# Designing a nanobody against a Roadblock/LC7 domain

The target is a Roadblock/LC7 domain protein from Nitrososphaerota, a group of archaea. The site spans two helical stretches, a strand and nearby loops.

Target sequence: MGLAKEVVTTQTHEKLCSDILFSHESVRFVGVVNNKSDLLYSTQKKDLDPLLDEDEIRISINYSLERWRKAQNLSFRLGNEKLTLTEYENVTLISIPYQENLLLISTQPTVHYHDVVQSIIATIPPWEI

Starting nanobody: EVQLAESGGGLVEPGGSLRLSCAASGRTISDYVMGWGRQAPGKQRELVATIVTNGYAYYVDSVKGRFTISRDNAKNTVYLQMNSLKPEDTAVYYCNAARSKGIGDIDESWGQGTQVTVSS

Co-folded model of the target and the binder:
Amino acid sequence: MGLAKEVVTTQTHEKLCSDILFSHESVRFVGVVNNKSDLLYSTQKKDLDPLLDEDEIRISINYSLERWRKAQNLSFRLGNEKLTLTEYENVTLISIPYQENLLLISTQPTVHYHDVVQSIIATIPPWEI
Amino acid sequence: EVQLAESGGGLVEPGGSLRLSCAASGRTISDYVMGWGRQAPGKQRELVATIVTNGYAYYVDSVKGRFTISRDNAKNTVYLQMNSLKPEDTAVYYCNAARSKGIGDIDESWGQGTQVTVSS
């Protein structure tokens, strides 16, 4: 951990989200959300048509956080959650617990979603080192 | 503002090898996701290899195991080692640099391209 943990964390979020965003051509959006529903950092590809308005994005964030919180109740038996993926007809939503936060990622729908997930996971070290 | 210059293209027989280089200037590449795209005649440009800032490399299936992307941040240079070349690899190859600087702020550049021709 550096001298300015908050500053290092912000710079780490920017680089990590940029790496994820460009890890696969299908990645649309990457965000980092804390357990208070604050969007600490986010980025997205250029020229995307929005799928959700601002209120709907907030609803989606809140659903992802509540699902994650409930999943943590089983961690003493199942271990820590690694990821959740939800396929919609028009988008794939991926959430990945990372440190104290939740990574929220959206991608274009694809039959090759396993390859997309592998690319994203390989970019996200299980380590902050 | 980052400027990219490719080199190393040429004519090669099937099964041969080429090493492409991309020299970057104007900005250091250390914060950029670097990549190689290619455009065959009559087709759209496609990214075939990328290397993110932490060193993870992604390849499309058609080049996986044959192509290796690498970066040398100290020399501000990116490489593409192309082995076991096939006629289907014939294309103009372009270097790419991209990064996200925040919401709605994408910094992306492409080079001028270098021709790779694999003749049977």

Numbering runs sequentially along each chain rather than following an antibody scheme. Nothing here is measured: every structure and outcome is a prediction.

## Around the target's F22

The first variant is V33→Y, in the binder's CDR1, where valine packs on the target's F22. Predicted binding deteriorates sharply, and the model cannot place the binder with confidence. A tyrosine ring probably needs more room than this spot offers.

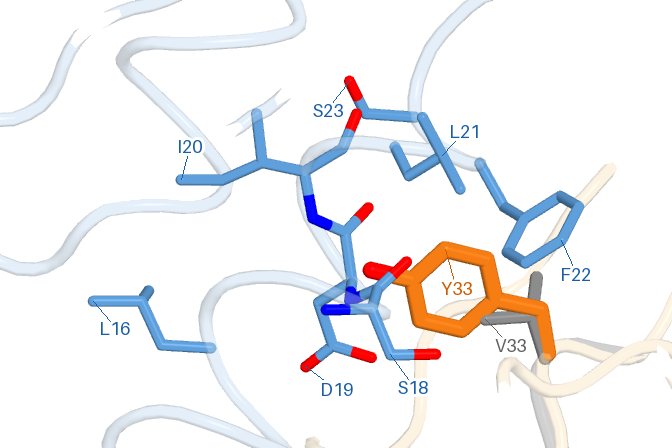
V33→Y on the earlier design's pose near the target's D19 and F22, with the old side chain gray, the new one orange and target residues blue. These views use one predicted model apiece and draw its polar contacts as dashes; some don't hold up in repeat predictions, and the text doesn't count them.

V33→L replaces the same F22 contact with a smaller step up in size. The computed verdict is a greatly impaired binder, again without a reliable pose. Leucine is still hydrophobic, so together these variants suggest a need for valine's compact shape. V33 stays.

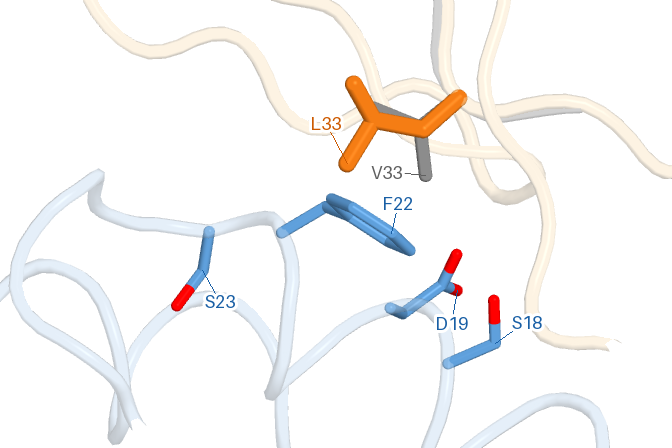
V33→L on the earlier pose, beside the target's D19 and F22.

I106→W changes a CDR3 residue that packs on the target's F22 and K46 and makes a backbone hydrogen bond to K46. This variant is predicted to be a much weaker binder than the starting design. No dependable pose emerges, perhaps because the indole is too bulky.

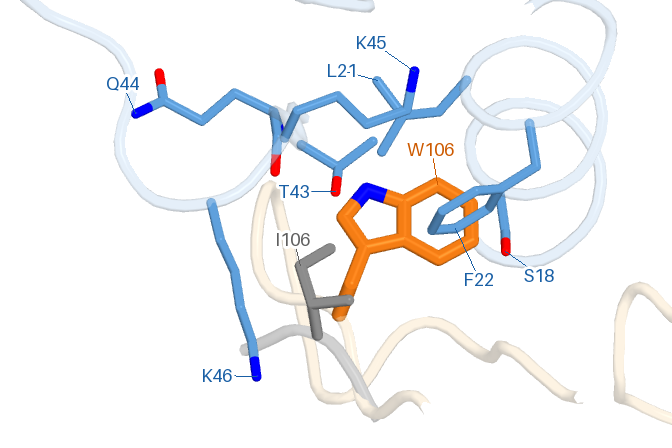
I106→W on the earlier pose, near the target's F22 and K46.

## The helical face and the neighboring strand

T53→S + A98→Q alters two loops. In CDR2, T53 packs on the target's D19 and hydrogen-bonds to it through backbone and side chain; in CDR3, A98 packs on F22. With both substitutions, predicted affinity holds, and neither is kept. Serine retains the hydrogen bonds but loses the packing, while glutamine still rests on F22. The hydroxyl may matter more than threonine's methyl.

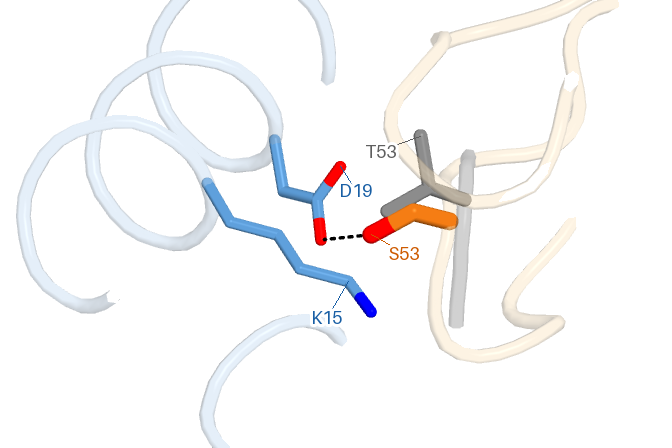
T53→S beside the target's K15 and D19.

G102→I adds a side chain where the CDR3 backbone hydrogen-bonds to the target's Y41. The modelled interface binds far worse, and its arrangement becomes uncertain. Glycine can approach closely and adopt backbone angles that isoleucine cannot; either property could be needed here.

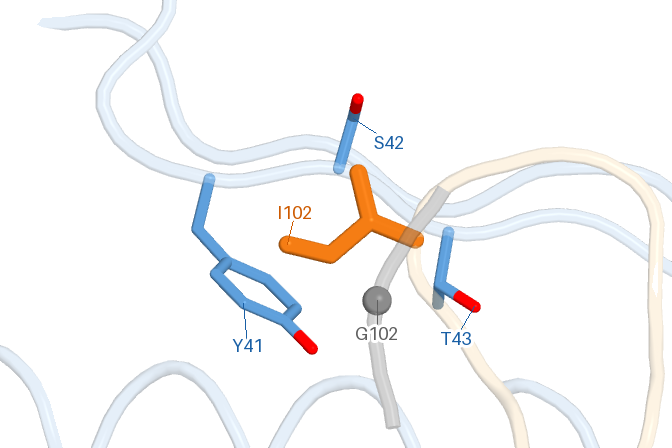
G102→I on the earlier pose, by the target's Y41, S42 and T43.

Next is Y58→R + I103→L. Y58, in CDR2, packs on and hydrogen-bonds to the target's H24, and I103, in CDR3, packs on S42. In prediction, the pair roughly matches the best design so far and is not carried forward. Arginine keeps the H24 contacts and adds salt bridges to E25 and D115, while leucine only grazes the strand. The binder's S100 and G102 gain hydrogen bonds to Y41 and E14, respectively. The gains may be offset by lost packing or the cost of stripping water from charges.

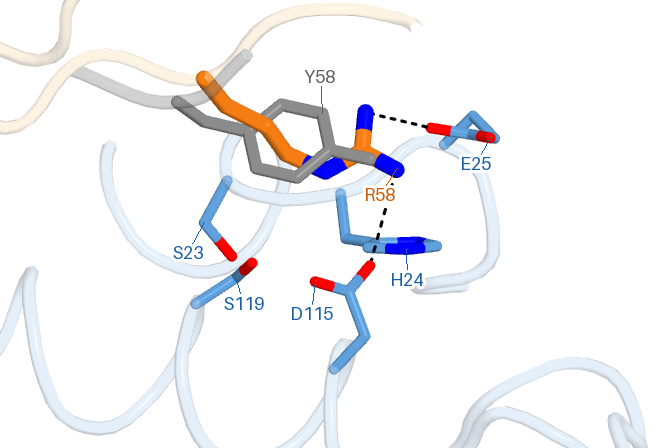
Y58→R near the target's H24, E25 and D115.

T53→K + G102→A changes the residues hydrogen-bonded to the target's D19 and Y41. Computed binding deteriorates steeply, with no trustworthy pose. Lysine could in principle pair with D19, but it is long and lacks the hydroxyl, and alanine may hamper the loop. Either could be responsible.

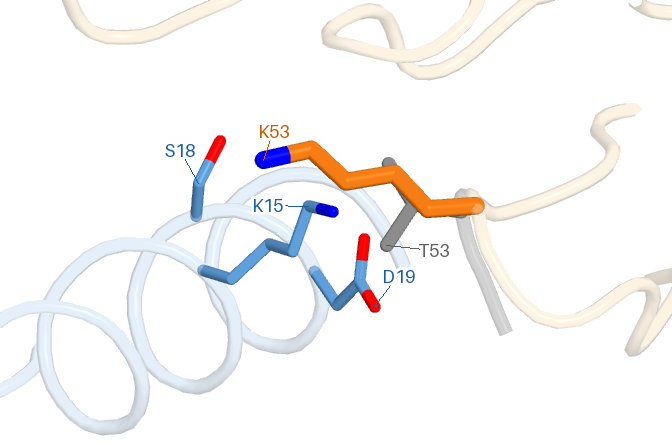
T53→K on the earlier pose, near the target's K15 and D19.

## CDR3 and the core of CDR2

S100→T adds a methyl to a CDR3 serine that packs on the target's S18 and T43, hydrogen-bonding to S18 through its backbone and also to T43. The predicted verdict is an improved binder, which becomes the best design so far. Threonine keeps the packing and the S18 bond but exchanges the T43 bond for one to Y41. The binder's G102 gains a backbone bond to E14 and V33 packs on D19, though I103 leaves S42. The branched side chain plausibly seats the loop better between helix and strand.

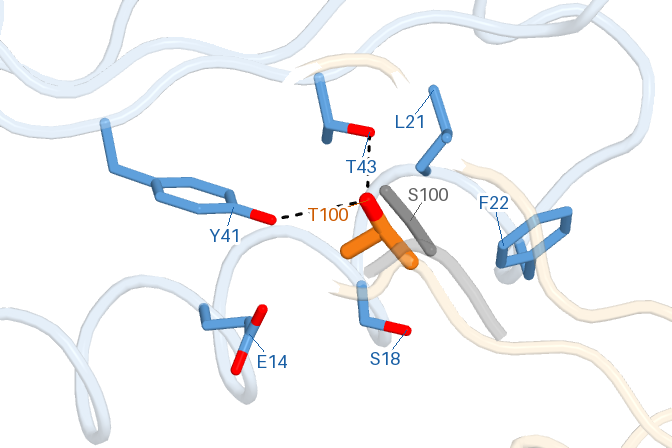
S100→T among the target's S18, Y41 and T43.

R99→Q + T100→N changes that threonine, with its S18, Y41 and T43 contacts, and an arginine that only brushes S18 and F22. The variant is expected to bind much more weakly than the best design so far, and no pose is convincing. Asparagine may fit poorly, or arginine may support the loop; the pair cannot tell us which.

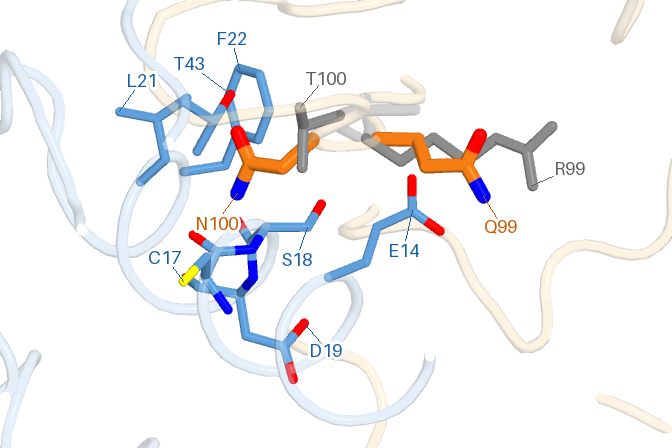
R99→Q + T100→N on the earlier pose, near the target's S18, F22 and T43.

V52→T exchanges a methyl for a hydroxyl in CDR2, where valine packs on the target's D19 and S23. Predicted affinity falls a long way. Threonine retains only the D19 packing, and the binder's Y58 loses its hydrogen bond to H24. Since the shape hardly changes, the likely problem is a polar group in a spot that prefers hydrocarbon.

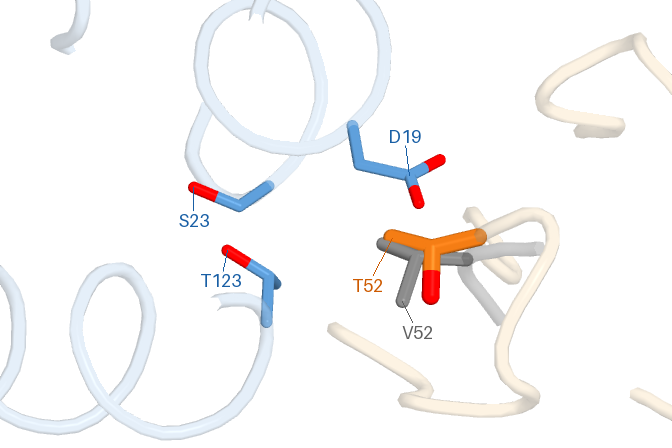
V52→T near the target's D19, S23 and T123.

K101→T shortens a CDR3 residue in only glancing contact with the target's E14 and Y41. The modelled interface binds better, and the substitution is kept. Threonine makes just as little contact, but the binder's G104 gains a backbone hydrogen bond to T43. The benefit is probably indirect, through the loop's shape.

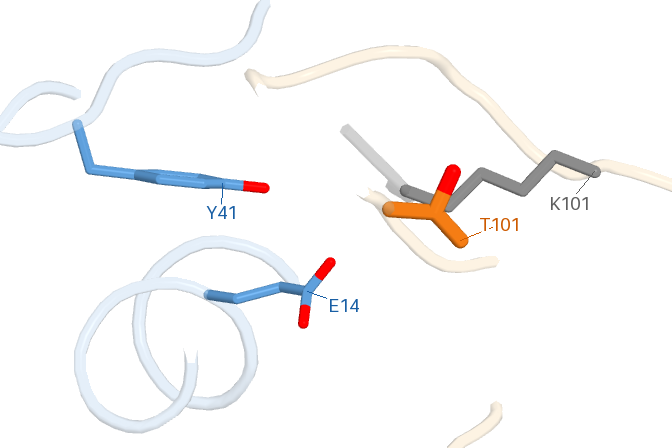
K101→T near the target's E14 and Y41.

## CDR2 and the flanking contacts

Y56→N removes a CDR2 ring that packs on the target's S119 and A122. By prediction, it underperforms the best design so far. Asparagine hydrogen-bonds to the A122 backbone, but the binder's Y58 shifts from H24 to S119, and V52 loses S23. The new bond apparently cannot replace the ring's broad packing.

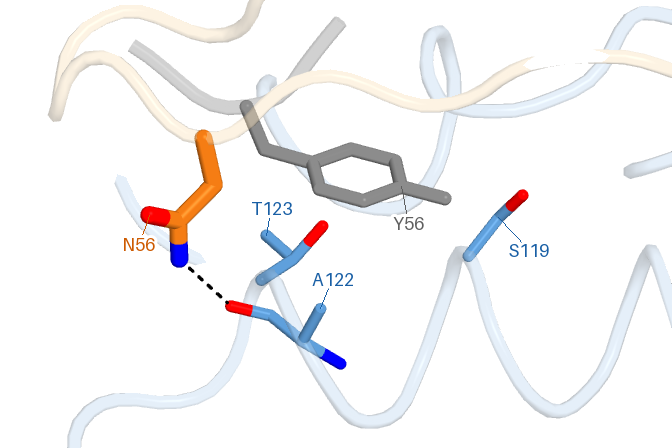
Y56→N beside the target's S119, A122 and T123.

In S30→A + V52→I, the CDR1 serine scarcely reaches the target's K15, while the valine now packs on D19, S23 and T123. Predicted binding improves, and both substitutions are carried forward. Alanine has no lasting contact, and isoleucine keeps valine's partners. The binder's L47 gains a backbone hydrogen bond to E25, T50 bonds to the S23 backbone, and K64 forms a salt bridge with D115. Meanwhile, N54 and Y58 lose their bonds to T123 and H24. Isoleucine may fill the space better, but neither substitution is tested alone.

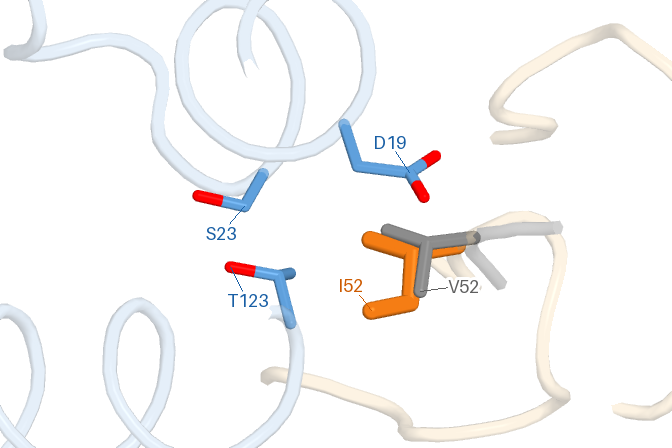
V52→I against the target's D19, S23 and T123.

T50→N + I52→V changes two CDR2 residues that pack on the target's S23; T50 also bonds to its backbone, and I52 also touches D19 and T123. The computed verdict is an impaired binder, so the pair is dropped. Asparagine bonds to the F22 backbone instead, and neither residue packs on S23. The binder's N54 and Y56 gain contacts around S119 and T123, but V33 loses D19 and L47 its bond to E25. Looser packing on S23 is a plausible cause.

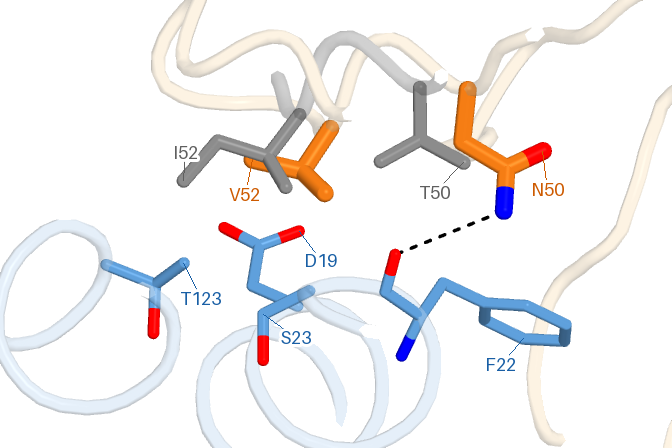
T50→N + I52→V near the target's F22 and S23.

D31→N neutralizes a CDR1 aspartate that began in a salt bridge with the target's K15 but now hardly meets it. The variant is predicted to be by far the weaker binder, and its placement is unreliable. So slight a contact does not explain this, though longer-range attraction to K15 might contribute.

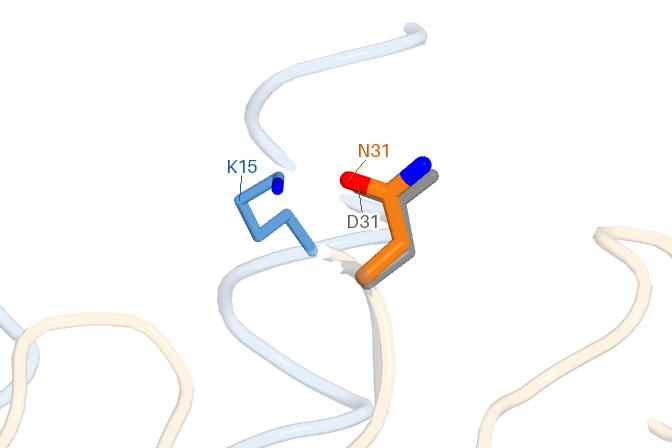
D31→N on the earlier pose, near the target's K15.

I106→V trims the CDR3 side chain packed on the target's F22 and K46. Expected affinity holds, and isoleucine stays. Valine keeps both contacts, although the binder's K64 loses its salt bridge to D115 and G102 its bond to Y41. This position seems to tolerate a little shrinkage much better than tryptophan's bulk.

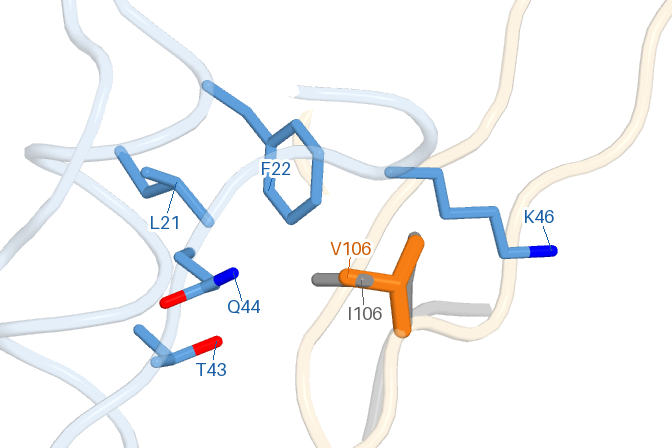
I106→V beside the target's F22 and K46.

## The whole interface

The best design overall carries S30→A + V52→I + S100→T + K101→T. It is predicted to bind far better than the start, with moderate confidence in the modelled interface.

Final sequence: EVQLAESGGGLVEPGGSLRLSCAASGRTIADYVMGWGRQAPGKQRELVATIITNGYAYYVDSVKGRFTISRDNAKNTVYLQMNSLKPEDTAVYYCNAARTTGIGDIDESWGQGTQVTVSS

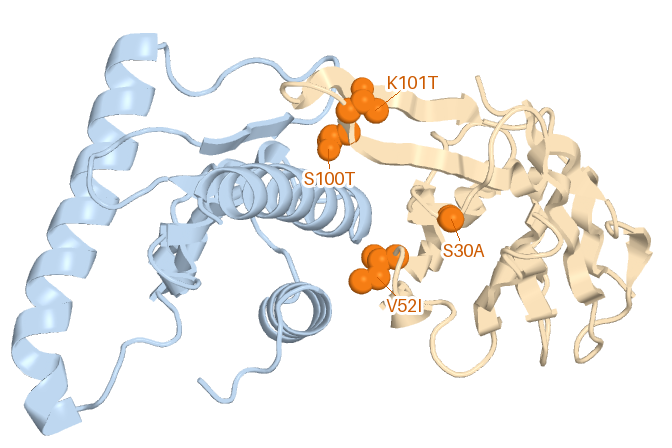
The final complex, with the target pale blue, the binder pale orange and the changed side chains as orange spheres.

The predictions favor compact aliphatic residues around the target's F22: valine at binder position 33, and isoleucine or valine at 106. In CDR2, they favor a branched hydrophobic residue at 52, a small hydroxyl-bearing one at 53 facing D19, threonine at 50 against S23, and tyrosine at 56 over A122. In CDR3, threonines at 100 and 101 and glycine at 102 suit a loop whose backbone bonds to the Y41–T43 strand.

They disfavor larger side chains at 33, bulk at 102 or 106, a hydroxyl at 52, and asparagine in place of D31 or Y56. Added hydrogen bonds and salt bridges do not reliably improve predicted binding; this target appears to reward close fit and small, conservative changes.